Reshaping a minibinder against a DUF6431 protein

The target was a DUF6431 domain-containing protein from Heyndrickxia, possibly just one domain of it.

Target sequence: MFLVRGAEKVPSPCCGKHMKVIGTRDRKAIDRSGKKHIYNIRRLQCEQCGKIHHELPEFLVPYKRYKSECIETVLTNRSNHDIPADESTLYRWIDWFYFYVEYWIHCLVSIKHQTKQDGDDLKVLPETSGTALQRLGRLVGNASGWLARVVRPVVNFYLWVHTRSAFLSGGG

The starting 75-residue minibinder: QQEMSEEERERLFREAMRMSPKSLRRKYSKNPEALKLVGGSLSPEQFMEVMKKAGAVSDEEAEEYLEEAEEEQQE

Structure prediction before any mutation:
């Protein structure tokens, strides 16, 4: 089953202009029930530098097969085993999160400062106090979907460590 | 903006690959600036090797990353 992602216009990190859709490709994902999906995602090209980017649904994390809600569930309830990934995968998600979380917090603070938002919270550190989850919760809220709210801005400001070519878009 | 020379990039890669897995995790998990530098400076292949050594990426995830990077250029 193929799903078409949204029609959002995506600015190039090179020049800020909207990139041209040049094709599509398939992207696999696994939901929390263990059902596998194939999404048809857009391939986008900056007309100035020629670099090609992939557009992902907002509920994915670059290079992870499981939807972000799966990973989020494990991070918030480590003993919960209703997520259908094997045990080594669950431990790798936890290790992955704690490996990158300081970098993501750093990025989110910078993004909020750059985009002129609730600047008082950003200027009033100590956002270094508390656990990593508590610190992230102060930045993006604690409600369900918090991992996606961390990932999307970091990816879309081209700060994701593994890739500078992904963009997470909402559904169309 | 600074452009890292190929020699500097190779030095950065060699330094990272000489560190123990535990030391790599400590350095990059606690220092956002260092992680940003290595992630932005190394080639995709080099960066995946460093991240696999640190335990931050599985072999399967690294293969997916490299496959997608190649498809971005060829397809």
């Amino acid at each position: 089953m193929f799903l078409v992602r949204g029609a959002e216009k995506v600015p190039s990190p090179c020049c800020g202009k909207h990139m041209k859709v040049i094709g599509t490709r398939d992207r696999k994902a696994i939901d929390r029930s263990g059902k596998k999906h194939i999404y048809n995602i857009r391939r986008l090209q900056c007309e100035q530098c020629g670099k090609i980017h992939h557009e992902l649904p907002e509920f994915l994390v670059p290079y992870k097969r499981y939807k972000s809600e799966c990973i989020e569930t494990v991070l918030t309830n480590r003993s919960n085993h209703d997520i259908p990934a094997d045990e080594s995968t669950l431990y790798r998600w936890i290790d992955w999160f704690y490996f990158y979380v300081e970098y993501w917090i750093h990025c989110l603070v910078s993004i909020k400062h750059q985009t002129k938002q609730d600047g008082d919270d950003l200027k009033v550190l100590p956002e270094t106090s508390g656990t990593a989850l508590q610190r992230l919760g102060r930045l993006v809220g604690n409600a369900s979907g918090w991992l996606a709210r961390v990932v999307r801005p970091v990816v879309n400001f081209y700060l994701w460590v593994h890739t500078r070519s992904a963009f997470l878009s909402g559904g169309g | 903006q600074q452009e890292m020379s190929e020699e500097e990039r190779e030095r950065l890669f060699r330094e990272a690959m000489r560190m123990s897995p535990k030391s790599l995790r400590r350095k990059y998990s606690k220092n956002p600036e260092a992680l940003k530098l290595v992630g932005g400076s190394l080639s995709p292949e080099q960066f995946m090797e460093v991240m696999k050594k640190a335990g931050a990426v599985s072999d399967e995830e690294a293969e997916e990353y490299l496959e997608e990077a190649e498809e971005e250029q060829q397809e």

The target's site combined an aromatic helical face (Phe99, Tyr100, Tyr103, His106), loops carrying Tyr63, Val161 and His162, and strands around Arg43 and Ile52. All structures here were modeled, so read every binding effect as a prediction, not a measurement. Each candidate was built from and compared with the best design so far, called the template.

The first candidate, G39I+G40M, was predicted to bind far more strongly than the start. In binder helix 3, Gly39 had only grazed target Val161, whereas Ile39 lay against Tyr103 and Val161 and made a backbone hydrogen bond to His162. Position 40 had no lasting contact either way. Added hydrophobic surface at 39 was the likelier cause, though neither change was isolated. Both entered the template.

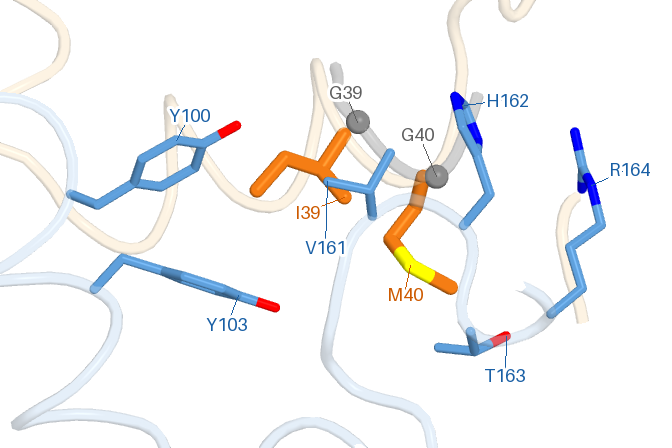
G39I+G40M near target Tyr103, Val161 and His162, with old side chains gray, new ones orange and target residues blue. Each close-up shows one of several predicted models, with close polar atoms joined by dashes; only those that persist from model to model count as bonds in the text.

The predicted effect of M17L+G55S+Q74E on binding was strongly negative. Binder Met17 had made no stable target contact, while in the loops Gly55 had skimmed target Arg92 and Asp95, and Gln74 had rested on target Gly50. No reliable pose emerged to explain the loss.

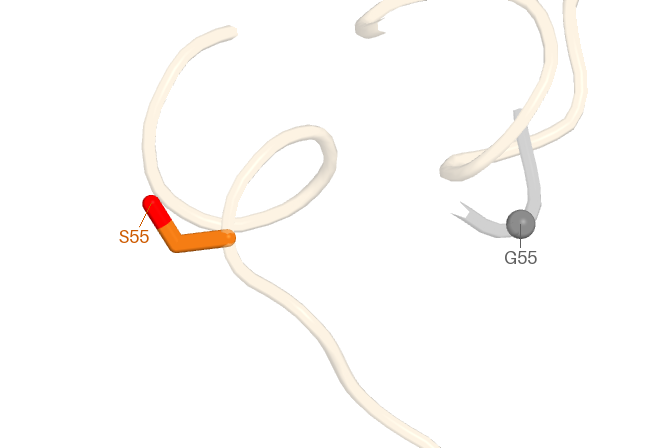
G55S, overlaid on the template's pose.

Built into the template, S58Q+Y65I tightened predicted binding. Loop residue 58 still leaned on target Arg92. In helix 5, Ile65 kept the tyrosine's packing against target Tyr63 and His162 but gave up its Val161 contact and His162 hydrogen bond. Elsewhere, binder Arg25 gained a salt bridge to target Asp95, and Ile39's backbone bond moved to target Arg164. A smaller side chain may have let the binder settle differently. Both changes were kept.

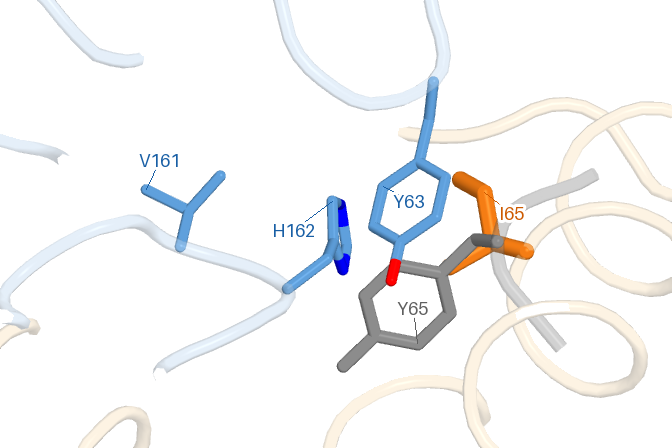
Y65I beside target Tyr63, Val161 and His162.

Next came R25Q+A56G+I65F, expected to bind far more weakly than the template. It removed the helix 2 charge that paired with target Asp95, trimmed a loop methyl from against target Phe99, and returned a ring to position 65. Any of these could have hurt, but the binder could not be placed with confidence.

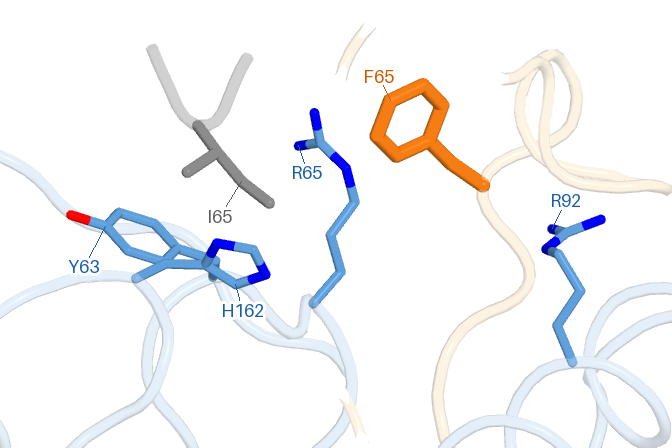
I65F overlaid near target Tyr63, Arg65, Arg92 and His162.

The computed effect of R25Y+E72Y was sharply negative. Binder Tyr25 lost arginine's contacts with target Asp95 and Phe99, and residue 72 in helix 5 left target His54 for Tyr63 and Arg65. The whole binder sat differently, perhaps partly because tyrosine cannot form the salt bridge.

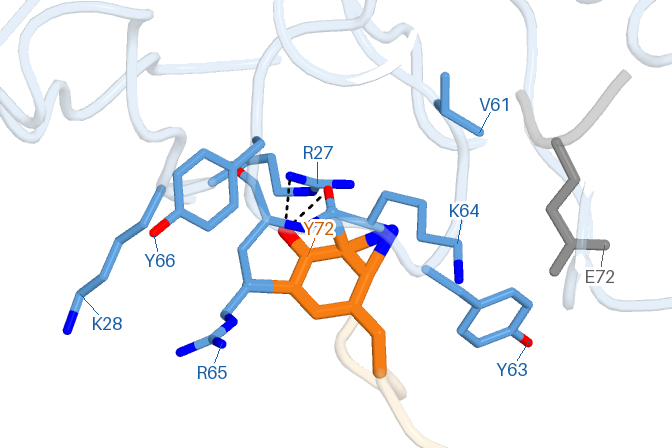
E72Y in an overlay with target Tyr63, Lys64 and Arg65.

Introducing M51F+E68D greatly loosened modeled binding. Met51 in binder helix 4 had covered target Phe99, but Phe51 met Tyr103 in a different pose. In helix 5, the shorter Asp68 kept a salt bridge to the target's Arg25 but lost its Tyr63 contact. Either the rigid ring or the reduced reach might have been responsible.

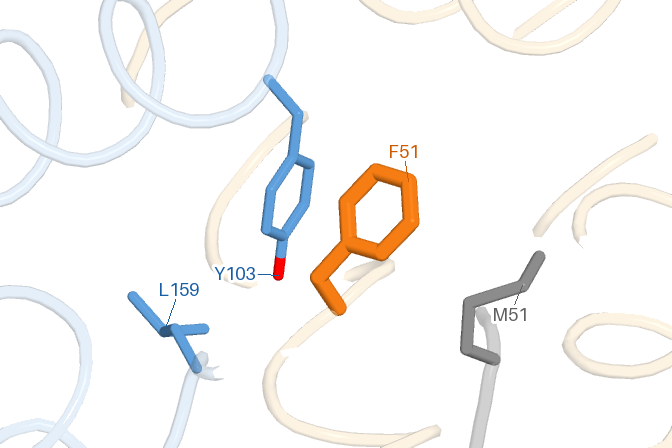
M51F in an overlay with target Tyr103 and Leu159.

The candidate E61M+E72V was predicted to bind much more weakly. These helix 5 glutamates had supplied a salt bridge to target Lys64 and a hydrogen bond to target His54, which nonpolar side chains cannot make. Without a dependable pose, that explanation stayed tentative.

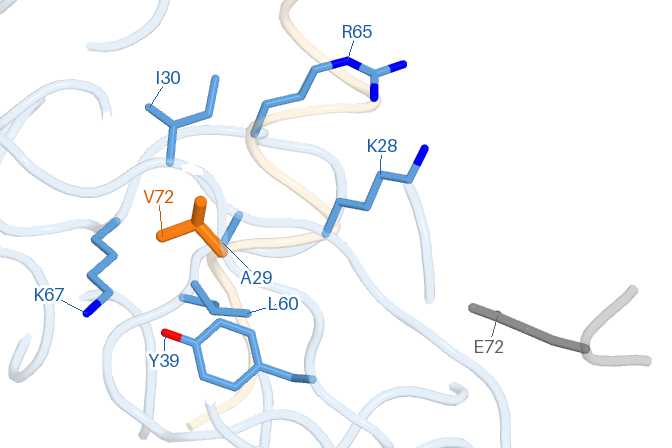
E72V overlaid near target Lys28, Ile30, Tyr39 and Arg65.

The effect of Q58S+E72A+E75Q on predicted binding was positive. Binder residue 58 returned to serine and let go of target Arg92. Ala72 exchanged glutamate's contacts with target His54 for a backbone hydrogen bond to Arg43, and the previously unengaged residue 75 now brushed target Arg43, Gln45 and Ile52. A less acidic tail with a small residue at 72 may have fitted these strands better. This became the template.

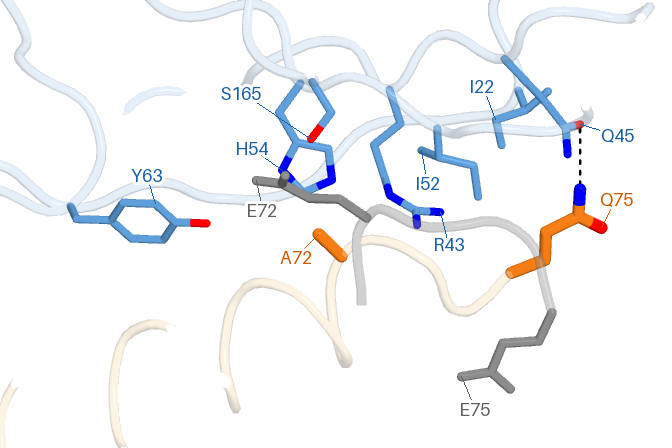
E72A+E75Q beside target Arg43, Gln45, Ile52 and His54.

Added to this template, E33R+G55I+E61D loosened predicted binding severely. Glu33 in binder helix 3 had hydrogen-bonded to target His106, while binder Gly55 and Glu61 made only glancing contacts. Charge reversal or a branched residue in a glycine loop could have been costly, but there was no trustworthy pose to check.

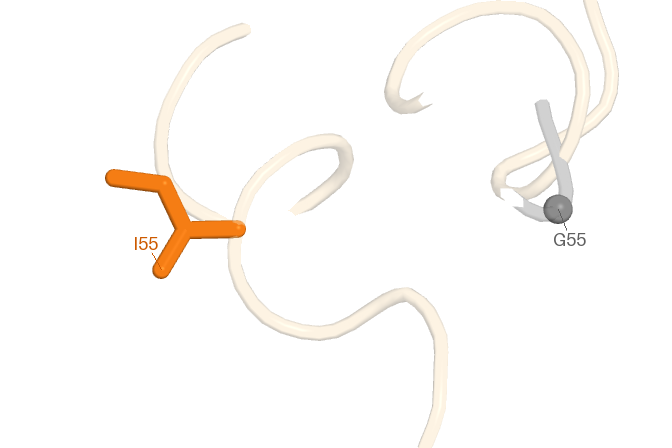
G55I, overlaid on the template's pose.

With K36R+G55N+A69M, the binder was expected to hold far more weakly. Arg36 in helix 3 kept little of lysine's packing against target Tyr103. Asn55 gained a hydrogen bond to target Asp95, and Met69 in helix 5 reached target His162, where alanine had only grazed Tyr63. However, the pose shifted and binder Arg25 lost both Asp95 and Phe99, suggesting that the new contacts displaced more useful ones.

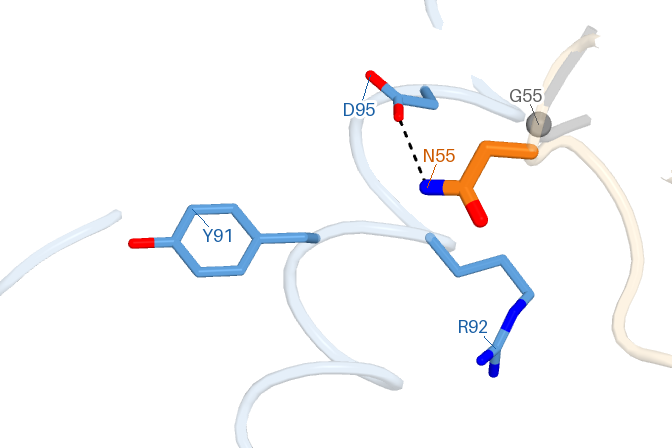
G55N in an overlay with target Tyr91, Arg92 and Asp95.

The modeled effect of R25F+E68D was strongly negative. Binder Phe25 lay against target Tyr103 instead of Asp95 and Phe99, and the pose shifted, although Asp68 still touched target Tyr63. Every replacement of binder Arg25 had accompanied a large loss, hinting that its charge mattered, but none came alone.

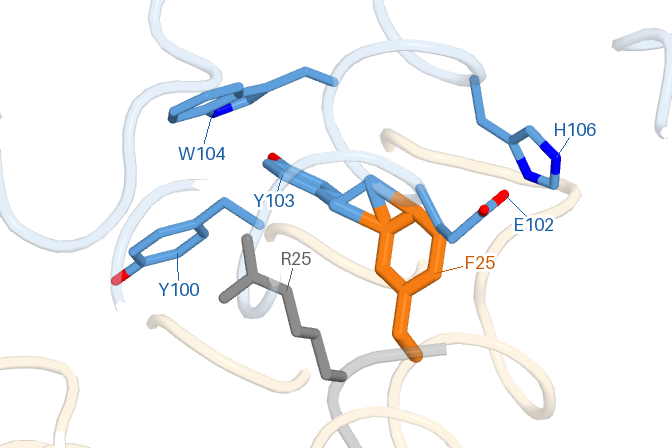
R25F in an overlay with target Tyr100, Glu102, Tyr103 and His106.

Placed in the template, I65L+Q75H greatly weakened predicted binding. Binder Leu65 held target Tyr63 but lost His162, possibly because leucine branches farther from the backbone than isoleucine. His75 replaced glutamine's light contacts with a backbone hydrogen bond to target Arg43, while binder Ala72 lost its own bond there and Gln73 released target Ile52. Either disturbance could have mattered.

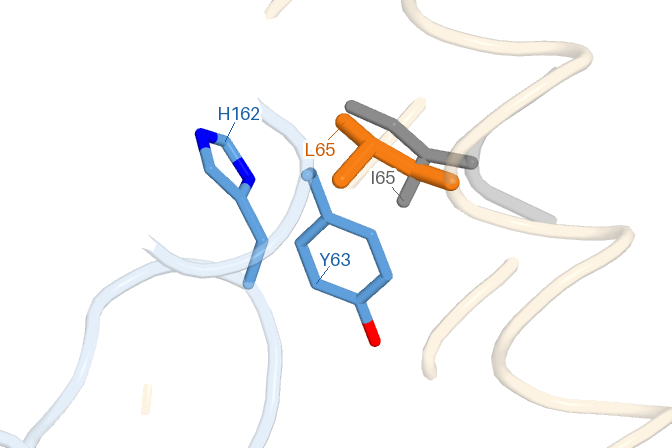
I65L beside target Tyr63 and His162.

The candidate P32L+Q75K was computed to bind far more weakly. In binder helix 3, Leu32 retained proline's contacts with target Tyr103 and His106 but not Glu102. Its neighbors rearranged, with Lys36 taking over target His106 from Glu33, and Leu35 leaving target Tyr103 for Phe99. Lys75 merely skimmed target Arg43. Proline's rigidity may have helped position this helix.

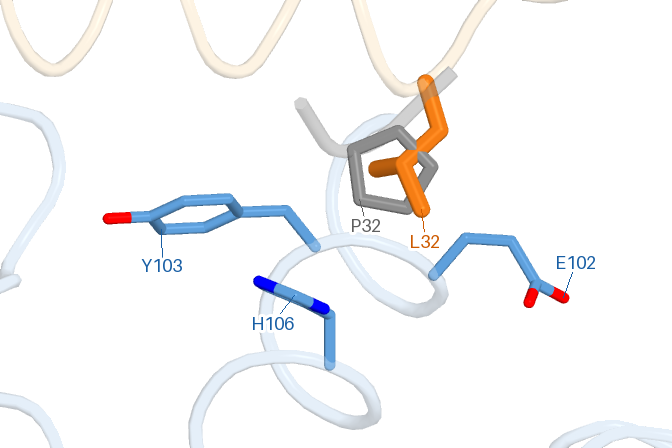
P32L beside target Glu102, Tyr103 and His106.

The predicted effect of E61D+I65Y was heavily negative. Binder Asp61 turned a faint contact with target Lys64 into a salt bridge, but Tyr65 kept only target Tyr63 and lost His162. Binder Met48 also left His162, and the backbone bonds from Ile39 and Ala72 disappeared. This fitted a preference for isoleucine at 65 without proving it.

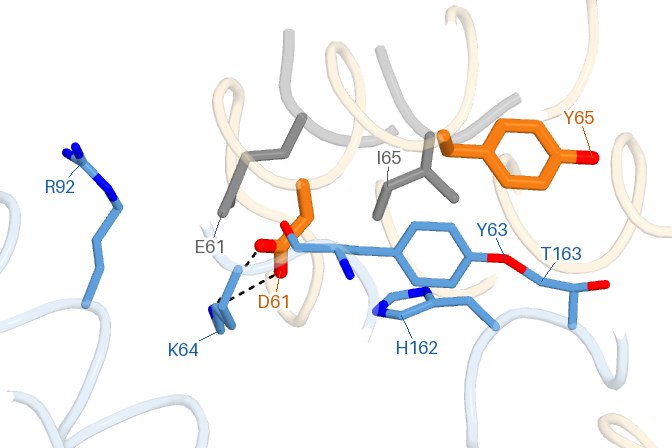
E61D+I65Y near target Tyr63, Lys64, Arg92 and His162.

Engineered into the template, A72E+Q73E loosened modeled binding. Binder Glu72 lost alanine's backbone bond to target Arg43 and made only faint contacts, while Glu73 gave up glutamine's packing and hydrogen bond with target Ile52. Binder Gln74 also lost its backbone bond to Arg43. Despite that nearby positive charge, extra acids seemed to unseat the tail, and the template stood.

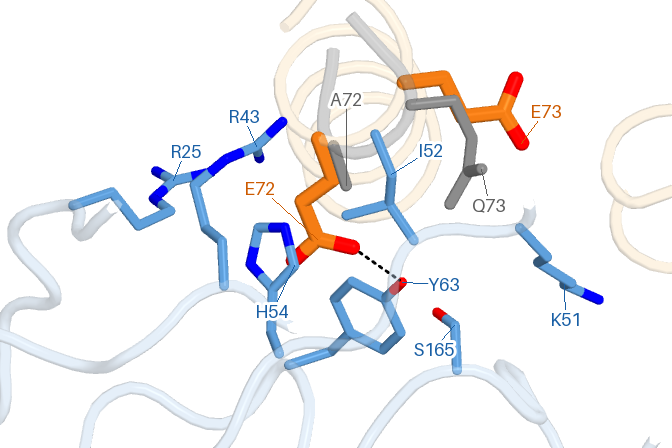
A72E+Q73E near target Arg43, Ile52, His54 and Tyr63.

The best design overall carried G39I+G40M+Y65I+E72A+E75Q. It had a confidently modeled interface and was predicted to bind far more strongly than the start.

Final sequence: QQEMSEEERERLFREAMRMSPKSLRRKYSKNPEALKLVIMSLSPEQFMEVMKKAGAVSDEEAEEILEEAEEAQQQ

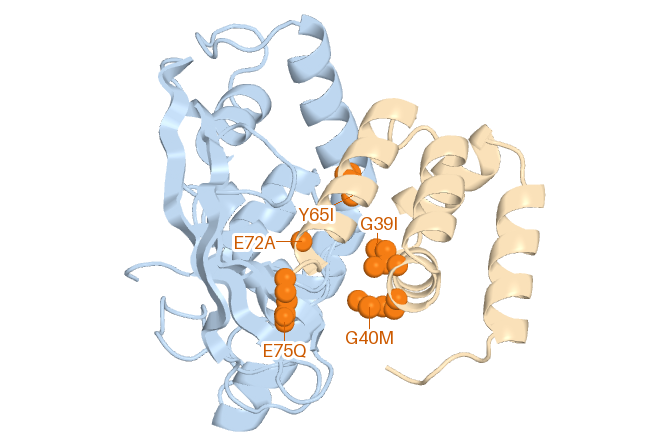
The final complex, with the target pale blue, the binder pale orange and side chains that differ from the start as orange spheres.

Because changes came in groups, the lessons for single positions are inferences. The predictions favored covering target Phe99 with binder Tyr28, Ser29, Met51 and Ala56, plus a long, positive Arg25 that also reached target Asp95. Around target Tyr103 they favored packing from binder Pro32, Leu35, Lys36 and a hydrophobic Ile39, with Glu33 hydrogen-bonding to target His106. The target's loops suited nonpolar side chains at binder positions 40, 47 and 48, and a compact Ile65 spanning target Tyr63 and His162. At the strands, a small Ala72 and neutral Gln73 accompanied hydrogen bonds to target Arg43 and Ile52.

The predictions disfavored candidates that replaced binder Arg25, Pro32 or Gly55, put leucine or a ring at 65, shortened Glu68, or added acid at 72 and 73. New contacts generally did not compensate when the established ones slipped.